Fitting a nanobody to 6-phosphogluconolactonase

The site on this target posed a problem of mixed chemistry. It spanned helix, strand and loop, with nonpolar side chains lying among amides, hydroxyls and acids. Covering nonpolar surface is generally favorable, but a polar group that loses its water needs a new partner, so a binder had to reconcile the two.

The target sequence, 6-phosphogluconolactonase or one domain of it, was: MITITGLNDDIYTAMLGNAQERVIESIMTAASQGRTSITIASKGLTPGFLSQLQNEGVDNLAEQDGRYKLFWEF

The starting nanobody, of 115 residues, was: QVQLVESGGGLVQAGGSLRLSCAASGFTFSIITMAWYRQAPGKEREWVAAIFASRDRTKYADSVKGRFTISRDNAKNTVYLQMNSLKPEDTAVYYCYVQADGEYWGQGTQVTVSA

Predicted structure:
């Protein structure tokens, strides 16, 4: 008999990690195209993740439609 | 809980100045961003100026660069917007915005710039 206690937390963590990886991919794709910003949905943009992005020079601002503008000006 | 108290709005003639204040209280989480947004009648709310906690970087919308200055007093968790050389186009409700463990918006303060 296998134990599944804590499975819902494990699923949440996996989904969050996937969303945050997709945000990183979107940033890198835009940067490789010479762009300095993207506007994306809020999925994966936890306060902790936003703070980490800001520490790396990626700032954020709220958009009127509930999305975020992420931007970097190097 | 969390409160944002805005002040400093009013009626001013073109070319005049106003200083907006937003006192933030009730936060138990680190503030990531403090900003001012504005909304003119019949228009979408737009970003005006921001100060980012990391390295205290500031950024301004092109329409206000050189005229507006954002600053903050970390001891009081208060953000300011010094607005100089005001134009009728600056007439709007100005909203304080704080990003921390979520997004928080002030009630808005009216700024009216007469010709």
């Amino acid at each position: 008999m296998i134990t599944i206690t804590g499975l819902n937390d494990d699923i949440y963590t996996a989904m969050l990690g996937n969303a945050q990886e997709r945000v990183i991919e979107s940033i890198m794709t835009a940067a490789s195209q010479g762009r300095t910003s993207i506007t994306i949905a809020s999925k994966g943009l936890t306060p902790g993740f936003l703070s980490q992005l800001q520490n790396e020079g990626v700032d954020n601002l709220a958009e009127q439609d509930g999305r975020y503008k992420l931007f970097w000006e190097f | 809980q969390v409160q944002l108290v805005e002040s400093g709005g009013g009626l001013v003639q073109a070319g005049g100045s106003l200083r907006l204040s937003c006192a933030a209280s009730g936060f138990t989480f680190s503030i990531i961003t403090m900003a001012w947004y504005r909304q003119a009648p019949g228009k979408e709310r737009e970003w005006v100026a921001a100060i980012f906690a990391s390295r205290d970087r500031t950024k301004y919308a092109d329409s206000v660069k050189g005229r507006f200055t954002i600053s903050r007093d970390n001891a009081k968790n208060t953000v300011y917007l010094q607005m100089n050389s005001l134009k009728p186009e600056d007439t709007a409700v100005y909203y304080c915005y704080v990003q921390a463990d979520g997004e928080y918006w002030g009630q808005g303060t009216q700024v009216t710039v007469s010709a």

Every structure and binding outcome here was computed, and none was measured. Residues are numbered sequentially along each chain, not by an antibody scheme. All mutations were in the binder, and each mutant was built from and compared with the baseline, the best design up to that point. The first baseline was the starting nanobody, which the model could not place reliably on the target.

The first mutant combined F52->G in CDR2 with Y97->R and E103->I in CDR3, and it ranked worse. It removed two aromatic rings and made the binder more positive. Neither design had a dependable pose, so no contact or single mutation could be blamed.

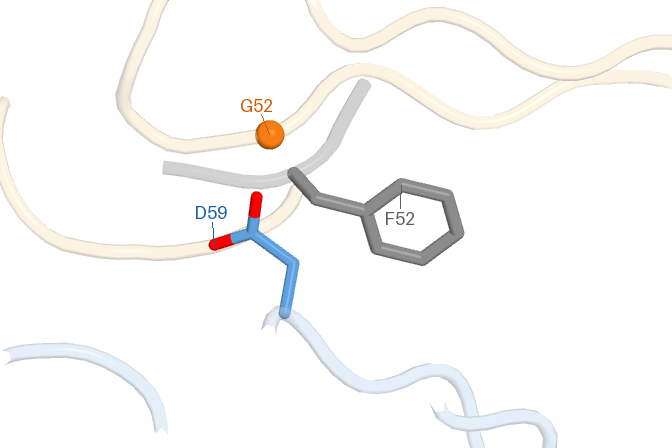
F52->G near target D59, with the old binder laid onto the new pose; close-ups show old side chains in gray, new ones in orange and target residues in blue. The close-ups each come from a single predicted structure, whose polar contacts are dashed; the text counts only contacts that most of the models share.

I32->F, in CDR1, underperformed in silico. A branched aliphatic side chain became a larger, flat ring, but the binder's placement remained uncertain and offered no structural explanation.

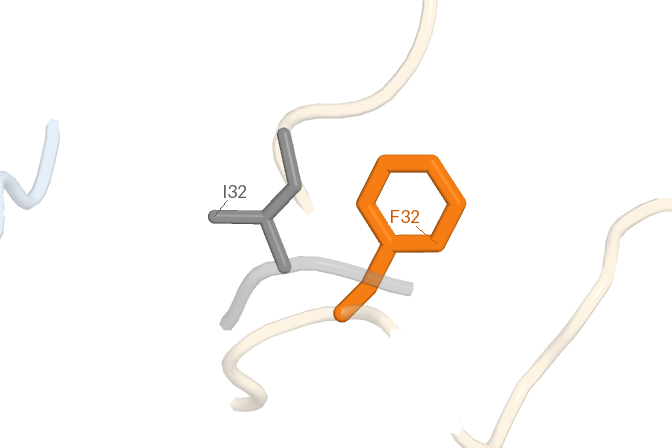
I32->F, with the old binder laid onto the new pose and no target residue close enough to draw.

S54->K in CDR2, together with A100->S in CDR3, was favored by the calculation. A credible pose now appeared. Binder K54 lay against target Q54 and N55 and made a backbone hydrogen bond to Q54, while binder S100 only grazed target P47. Lysine's long methylene chain can cover surface beyond the reach of serine, although the two mutations were not tested apart. Both entered the baseline.

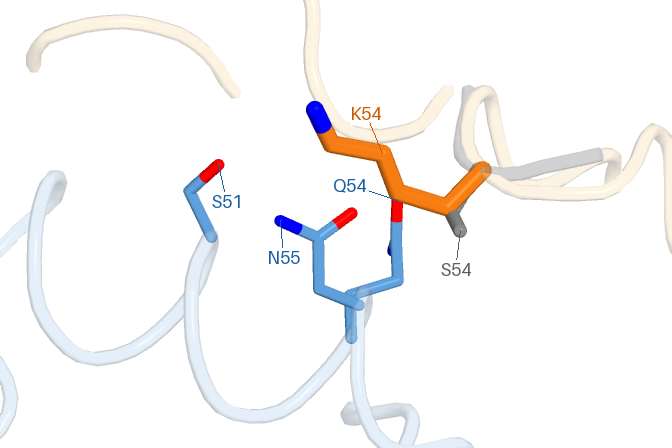
S54->K beside target S51, Q54 and N55.

With I32->L, the design was inferior by the score. Binder I32 had rested on target P47 and made a backbone hydrogen bond to Q54; the mutant had no reliable pose. Leucine has the same volume but branches farther from the backbone, so shape seemed to matter in these surroundings.

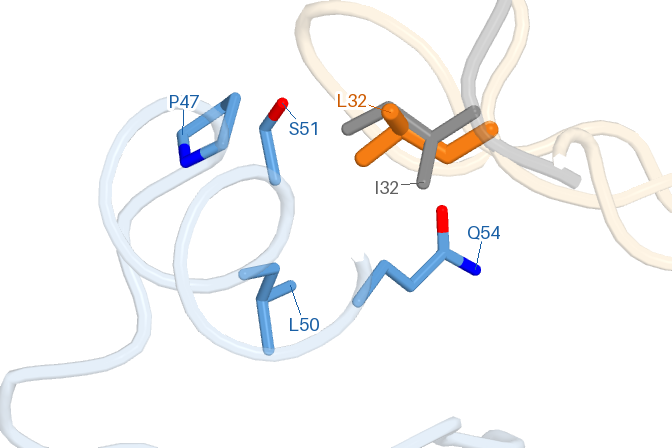
I32->L with target P47, L50, S51 and Q54.

S100->F made the binder far less likely to bind, by the model. Serine had only brushed target P47, and with phenylalanine the pose became uncertain. A light contact need not mean spare room, and the ring may have been too bulky for this part of CDR3.

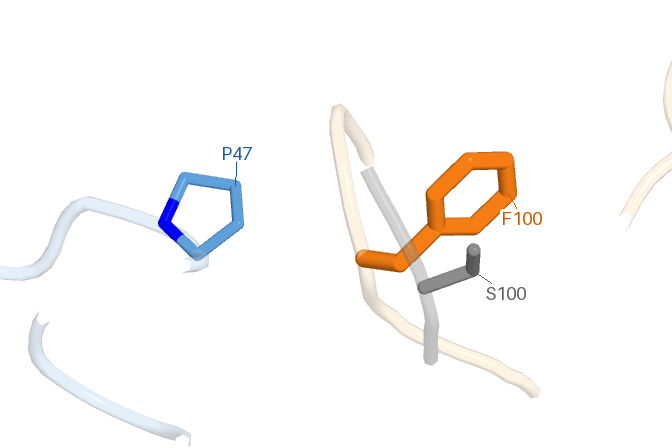
S100->F near target P47, with the mutant laid onto the earlier design's pose.

The CDR2 mutation R55->G ranked far worse. The arginine had hydrogen-bonded to the backbone of target N55, and the glycine mutant could not be placed with confidence. Glycine both removes a side chain and loosens a loop, and either effect could have contributed.

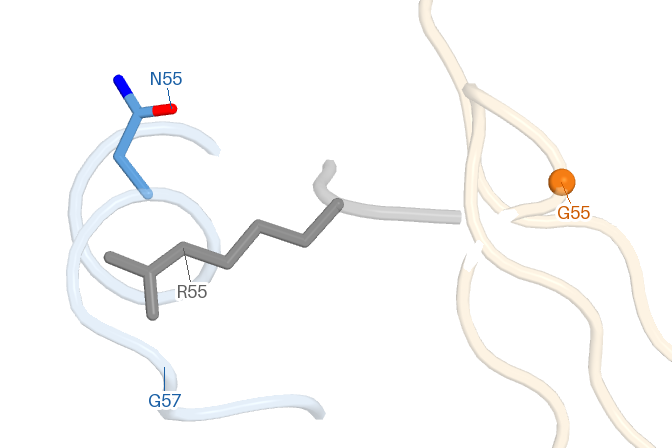
R55->G near target N55 and G57, with the mutant laid onto the earlier design's pose.

I32->G was strongly disfavored by the calculation, and the pose was again lost. Glycine could in principle keep the backbone hydrogen bond to target Q54, but it had nothing to replace isoleucine's packing on P47. The position apparently needed some nonpolar bulk.

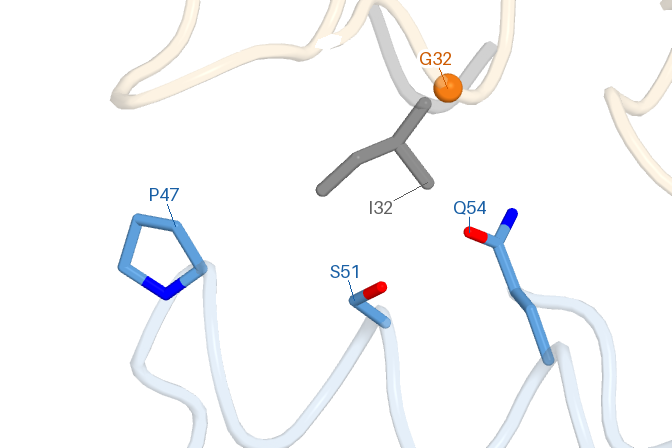
I32->G with target P47, S51 and Q54.

The pair K54->I and Q99->T underperformed badly in silico. Binder K54 had packed along target Q54 and N55, and binder Q99, in CDR3, had hydrogen-bonded to target N60. No convincing pose remained. Both replacements were shorter and branched near the backbone, so either might have fallen short of its partners.

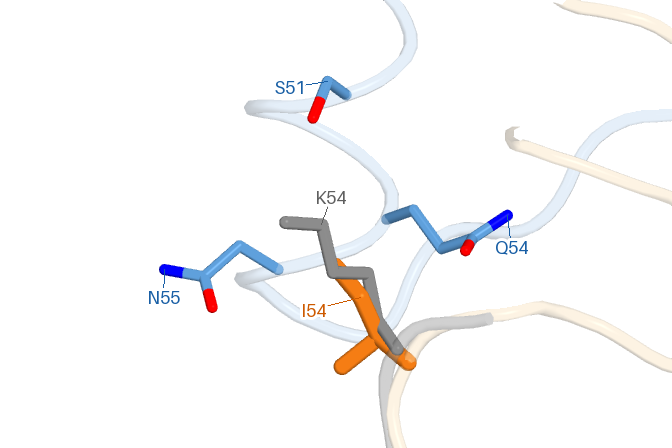
K54->I beside target S51, Q54 and N55.

T58->I, in CDR2, outperformed the baseline in silico and was carried forward. Neither threonine nor isoleucine made steady contact with the target. Elsewhere, however, binder Y37 gained packing on target A62, and binder R55 on target G57. The benefit was probably indirect, perhaps through the way CDR2 was supported.

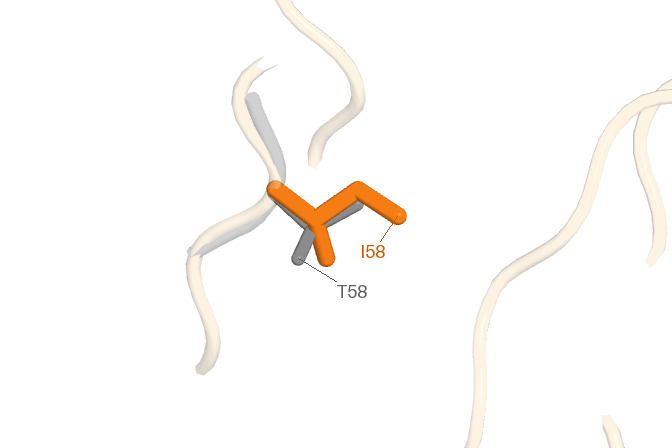
T58->I, with no target residue close enough to draw.

Next door, R57->T was superior by the score and also joined the baseline. The arginine had formed a salt bridge with target D59 and a hydrogen bond to the backbone of target G57, whereas threonine hardly reached D59. These contacts did not explain the gain. In general, though, an exposed salt bridge may return little once the costs of shedding water and fixing a flexible side chain are paid.

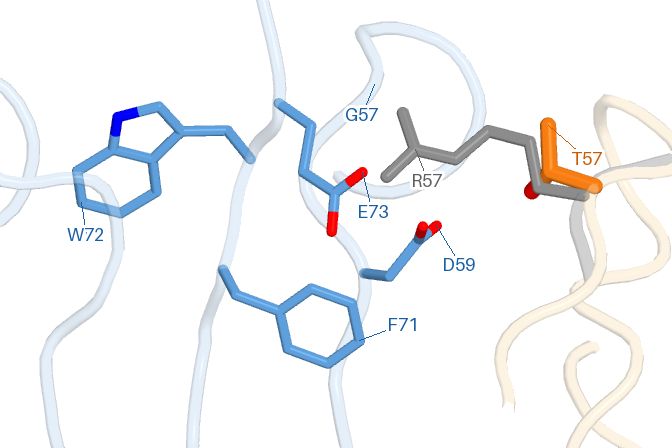
R57->T with target G57, D59, F71, W72 and E73.

F52->S ranked far worse. The binder's phenylalanine had packed against target Q54, D59, L61 and F71, bridging the helix and the strands, and with serine there was no trustworthy pose. A small hydroxyl side chain presumably could not fill that space or cover the nonpolar L61 and F71.

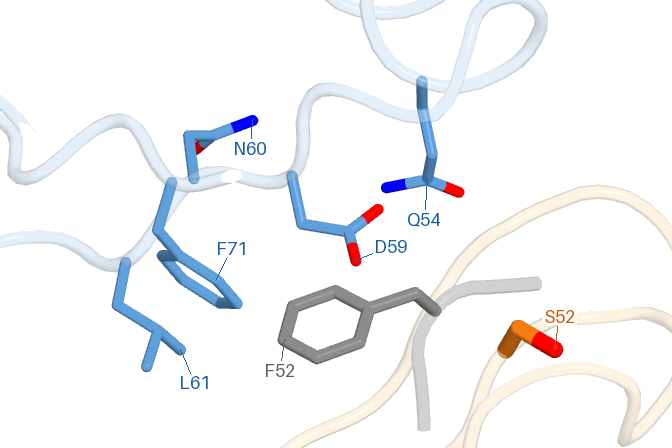
F52->S among target Q54, D59, N60, L61 and F71, with the mutant laid onto the earlier design's pose.

Combining I32->L with S100->A gave a mutant that was far inferior by the score. Binder I32 had by now been packing on target S51 as well as P47, while S100 still only skimmed P47. The mutant had no settled pose. The earlier result with leucine cast suspicion on position 32, but this pair alone could not separate the two effects.

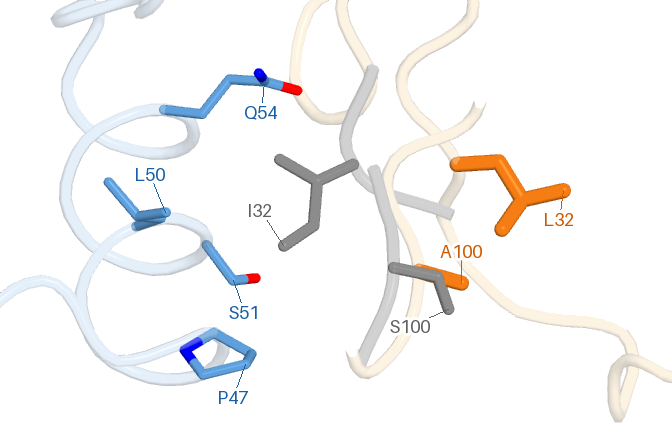
I32->L and S100->A near target P47, L50, S51 and Q54, with the mutant laid onto the earlier design's pose.

F29->S, in CDR1, ranked about level with the baseline and was not adopted. The ring had lain on target P47, and serine made no lasting contact. That packing therefore seemed dispensable, a reminder that a residue can touch the target without adding much to predicted binding.

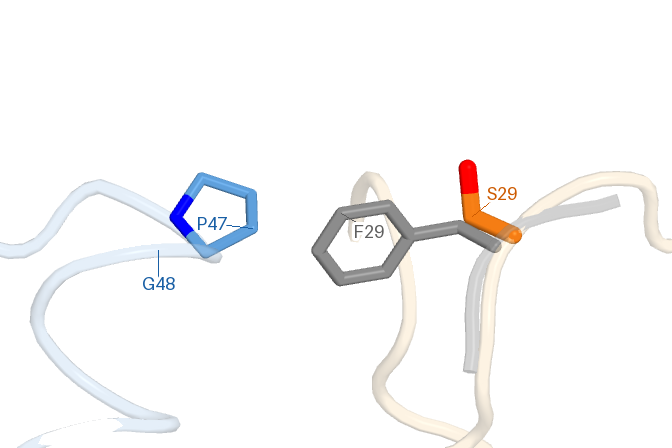
F29->S near target P47 and G48.

I32->L, tried alone on this newer baseline, was heavily disfavored by the calculation. Leucine lost isoleucine's packing on target P47 and S51 and its backbone hydrogen bond to Q54, keeping only a faint touch on Q54. Binder T33 also lost its hydrogen bond to target Q54, binder F52 its packing on Q54, and binder R55 its packing on N55. A small change of shape appeared to unsettle both loops along the helix.

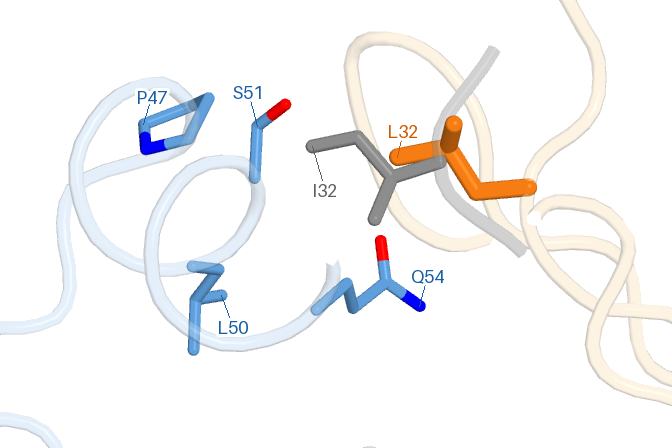
I32->L with target P47, L50, S51 and Q54.

A mutant carrying F29->S and E103->L was much less likely to bind, by the model. Position 29 again gave up target P47. Binder E103 had both packed on target Y68 and hydrogen-bonded to it, whereas leucine scarcely met it. Since F29->S alone had been neutral, the loss pointed to E103->L, probably because leucine cannot accept a hydrogen bond from a tyrosine hydroxyl.

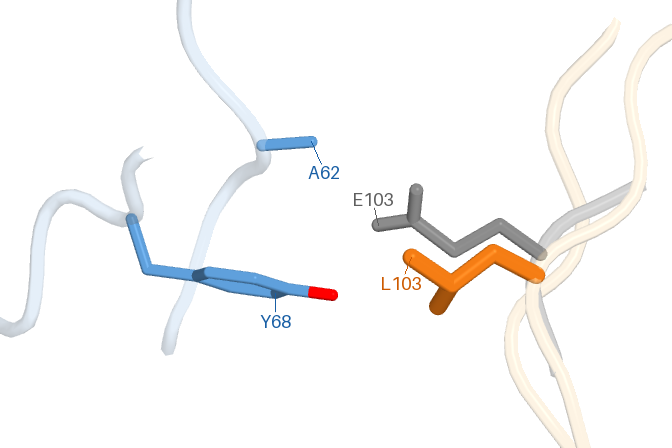
E103->L near target A62 and Y68.

Three CDR3 mutations, Q99->H, D101->L and E103->W, together ranked far worse. Binder Q99 and E103 had hydrogen-bonded to target N60 and Y68 respectively, and binder D101 had lightly touched P47. No reliable pose survived. Stiff rings may have been poor substitutes for flexible polar side chains, and two negative charges were gone, but the blame could not be divided.

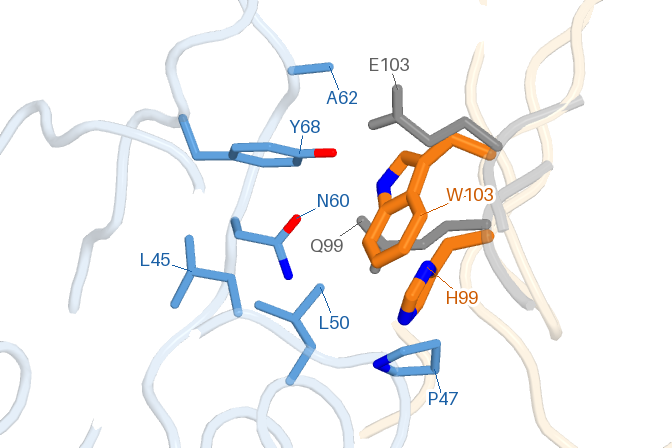
E103->W and Q99->H near target L45, P47, L50, N60, A62 and Y68, with the mutant laid onto the earlier design's pose.

F29->S, I32->L and S100->A in combination outperformed the baseline in silico, and all three were kept. Binder S29 made no steady contact, and A100 grazed target P47 as serine had. Binder L32 packed on target L50 and S51, where isoleucine had used P47 and S51, and it preserved the backbone hydrogen bond to Q54. Binder K54 gained packing on target S51, and binder T57 a hydrogen bond to D59.

This mutant differed only by F29->S from the I32->L and S100->A pair that had fared so poorly. A mutation that was neutral alone thus changed the effect of the others. One plausible reading is that removing the ring let CDR1 settle in a way that accommodated leucine.

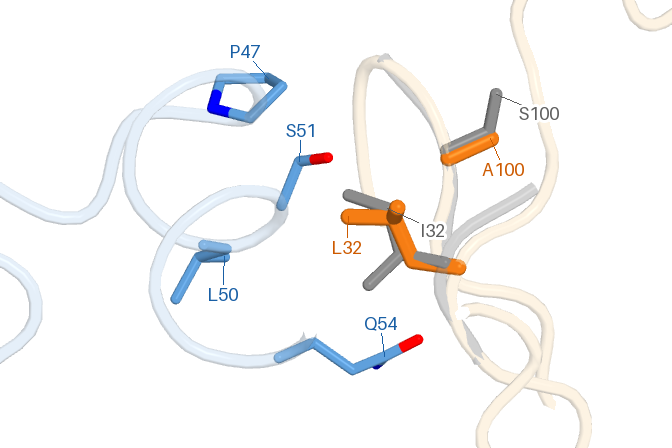
I32->L and S100->A with target P47, L50, S51 and Q54.

F52->T underperformed by a wide margin in silico. The ring's contacts with target Q54, D59, L61 and F71 gave way to an uncertain pose. Threonine has one more methyl group than serine, but it too was apparently too small and polar for this space.

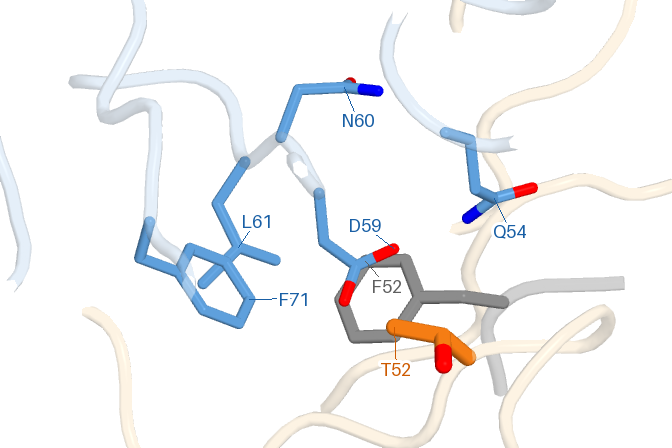
F52->T among target Q54, D59, N60, L61 and F71.

The best design overall was the mutant that combined F29->S, I32->L and S100->A. Relative to the start it carried F29->S, I32->L, S54->K, R57->T and T58->I, with position 100 back at alanine. It ranked far better than the start, and its predicted interface was moderately confident.

Its sequence was: QVQLVESGGGLVQAGGSLRLSCAASGFTSSILTMAWYRQAPGKEREWVAAIFAKRDTIKYADSVKGRFTISRDNAKNTVYLQMNSLKPEDTAVYYCYVQADGEYWGQGTQVTVSA

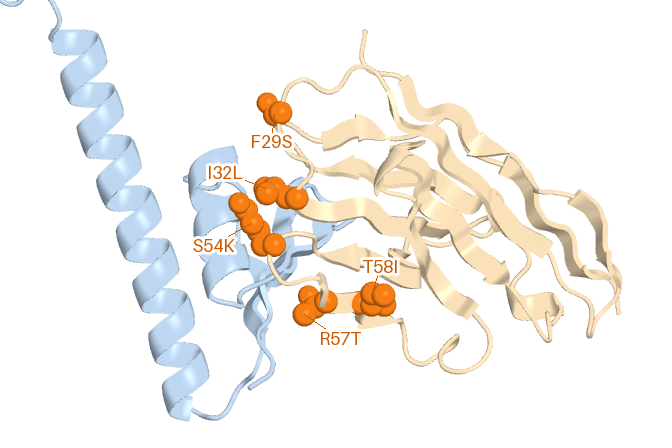
The whole final complex, with the target in pale blue, the binder in pale orange and side chains that differ from the start as orange spheres.

Taken together, the predictions favored a large aromatic side chain at binder position 52, spanning target Q54, D59, L61 and F71. Along the helix, target Q54 was the hub, hydrogen-bonded by binder T33 and through the backbone at L32, A53 and K54. Long side chains at binder 54 and 55 covered target S51, N55 and G57. Position 32 suited an aliphatic residue, either isoleucine or leucine, though leucine was favored only alongside S29 and A100.

Toward the strands, the model favored polar partners: binder Q99 for target N60, E103 for Y68 and T57 for D59, with isoleucine next door at 58. Binder K59 formed a salt bridge with target E73 and packed on F71, binder Y37 and Y97 covered target A62, W47 lay on L61, and E44 and R45 met Q64, although none of these six was mutated alone. The predictions argued against small residues at binder 52, glycine at 32 or 55, a bulky ring at 100, a nonpolar replacement for E103, and leucine at 32 while F29 remained in place.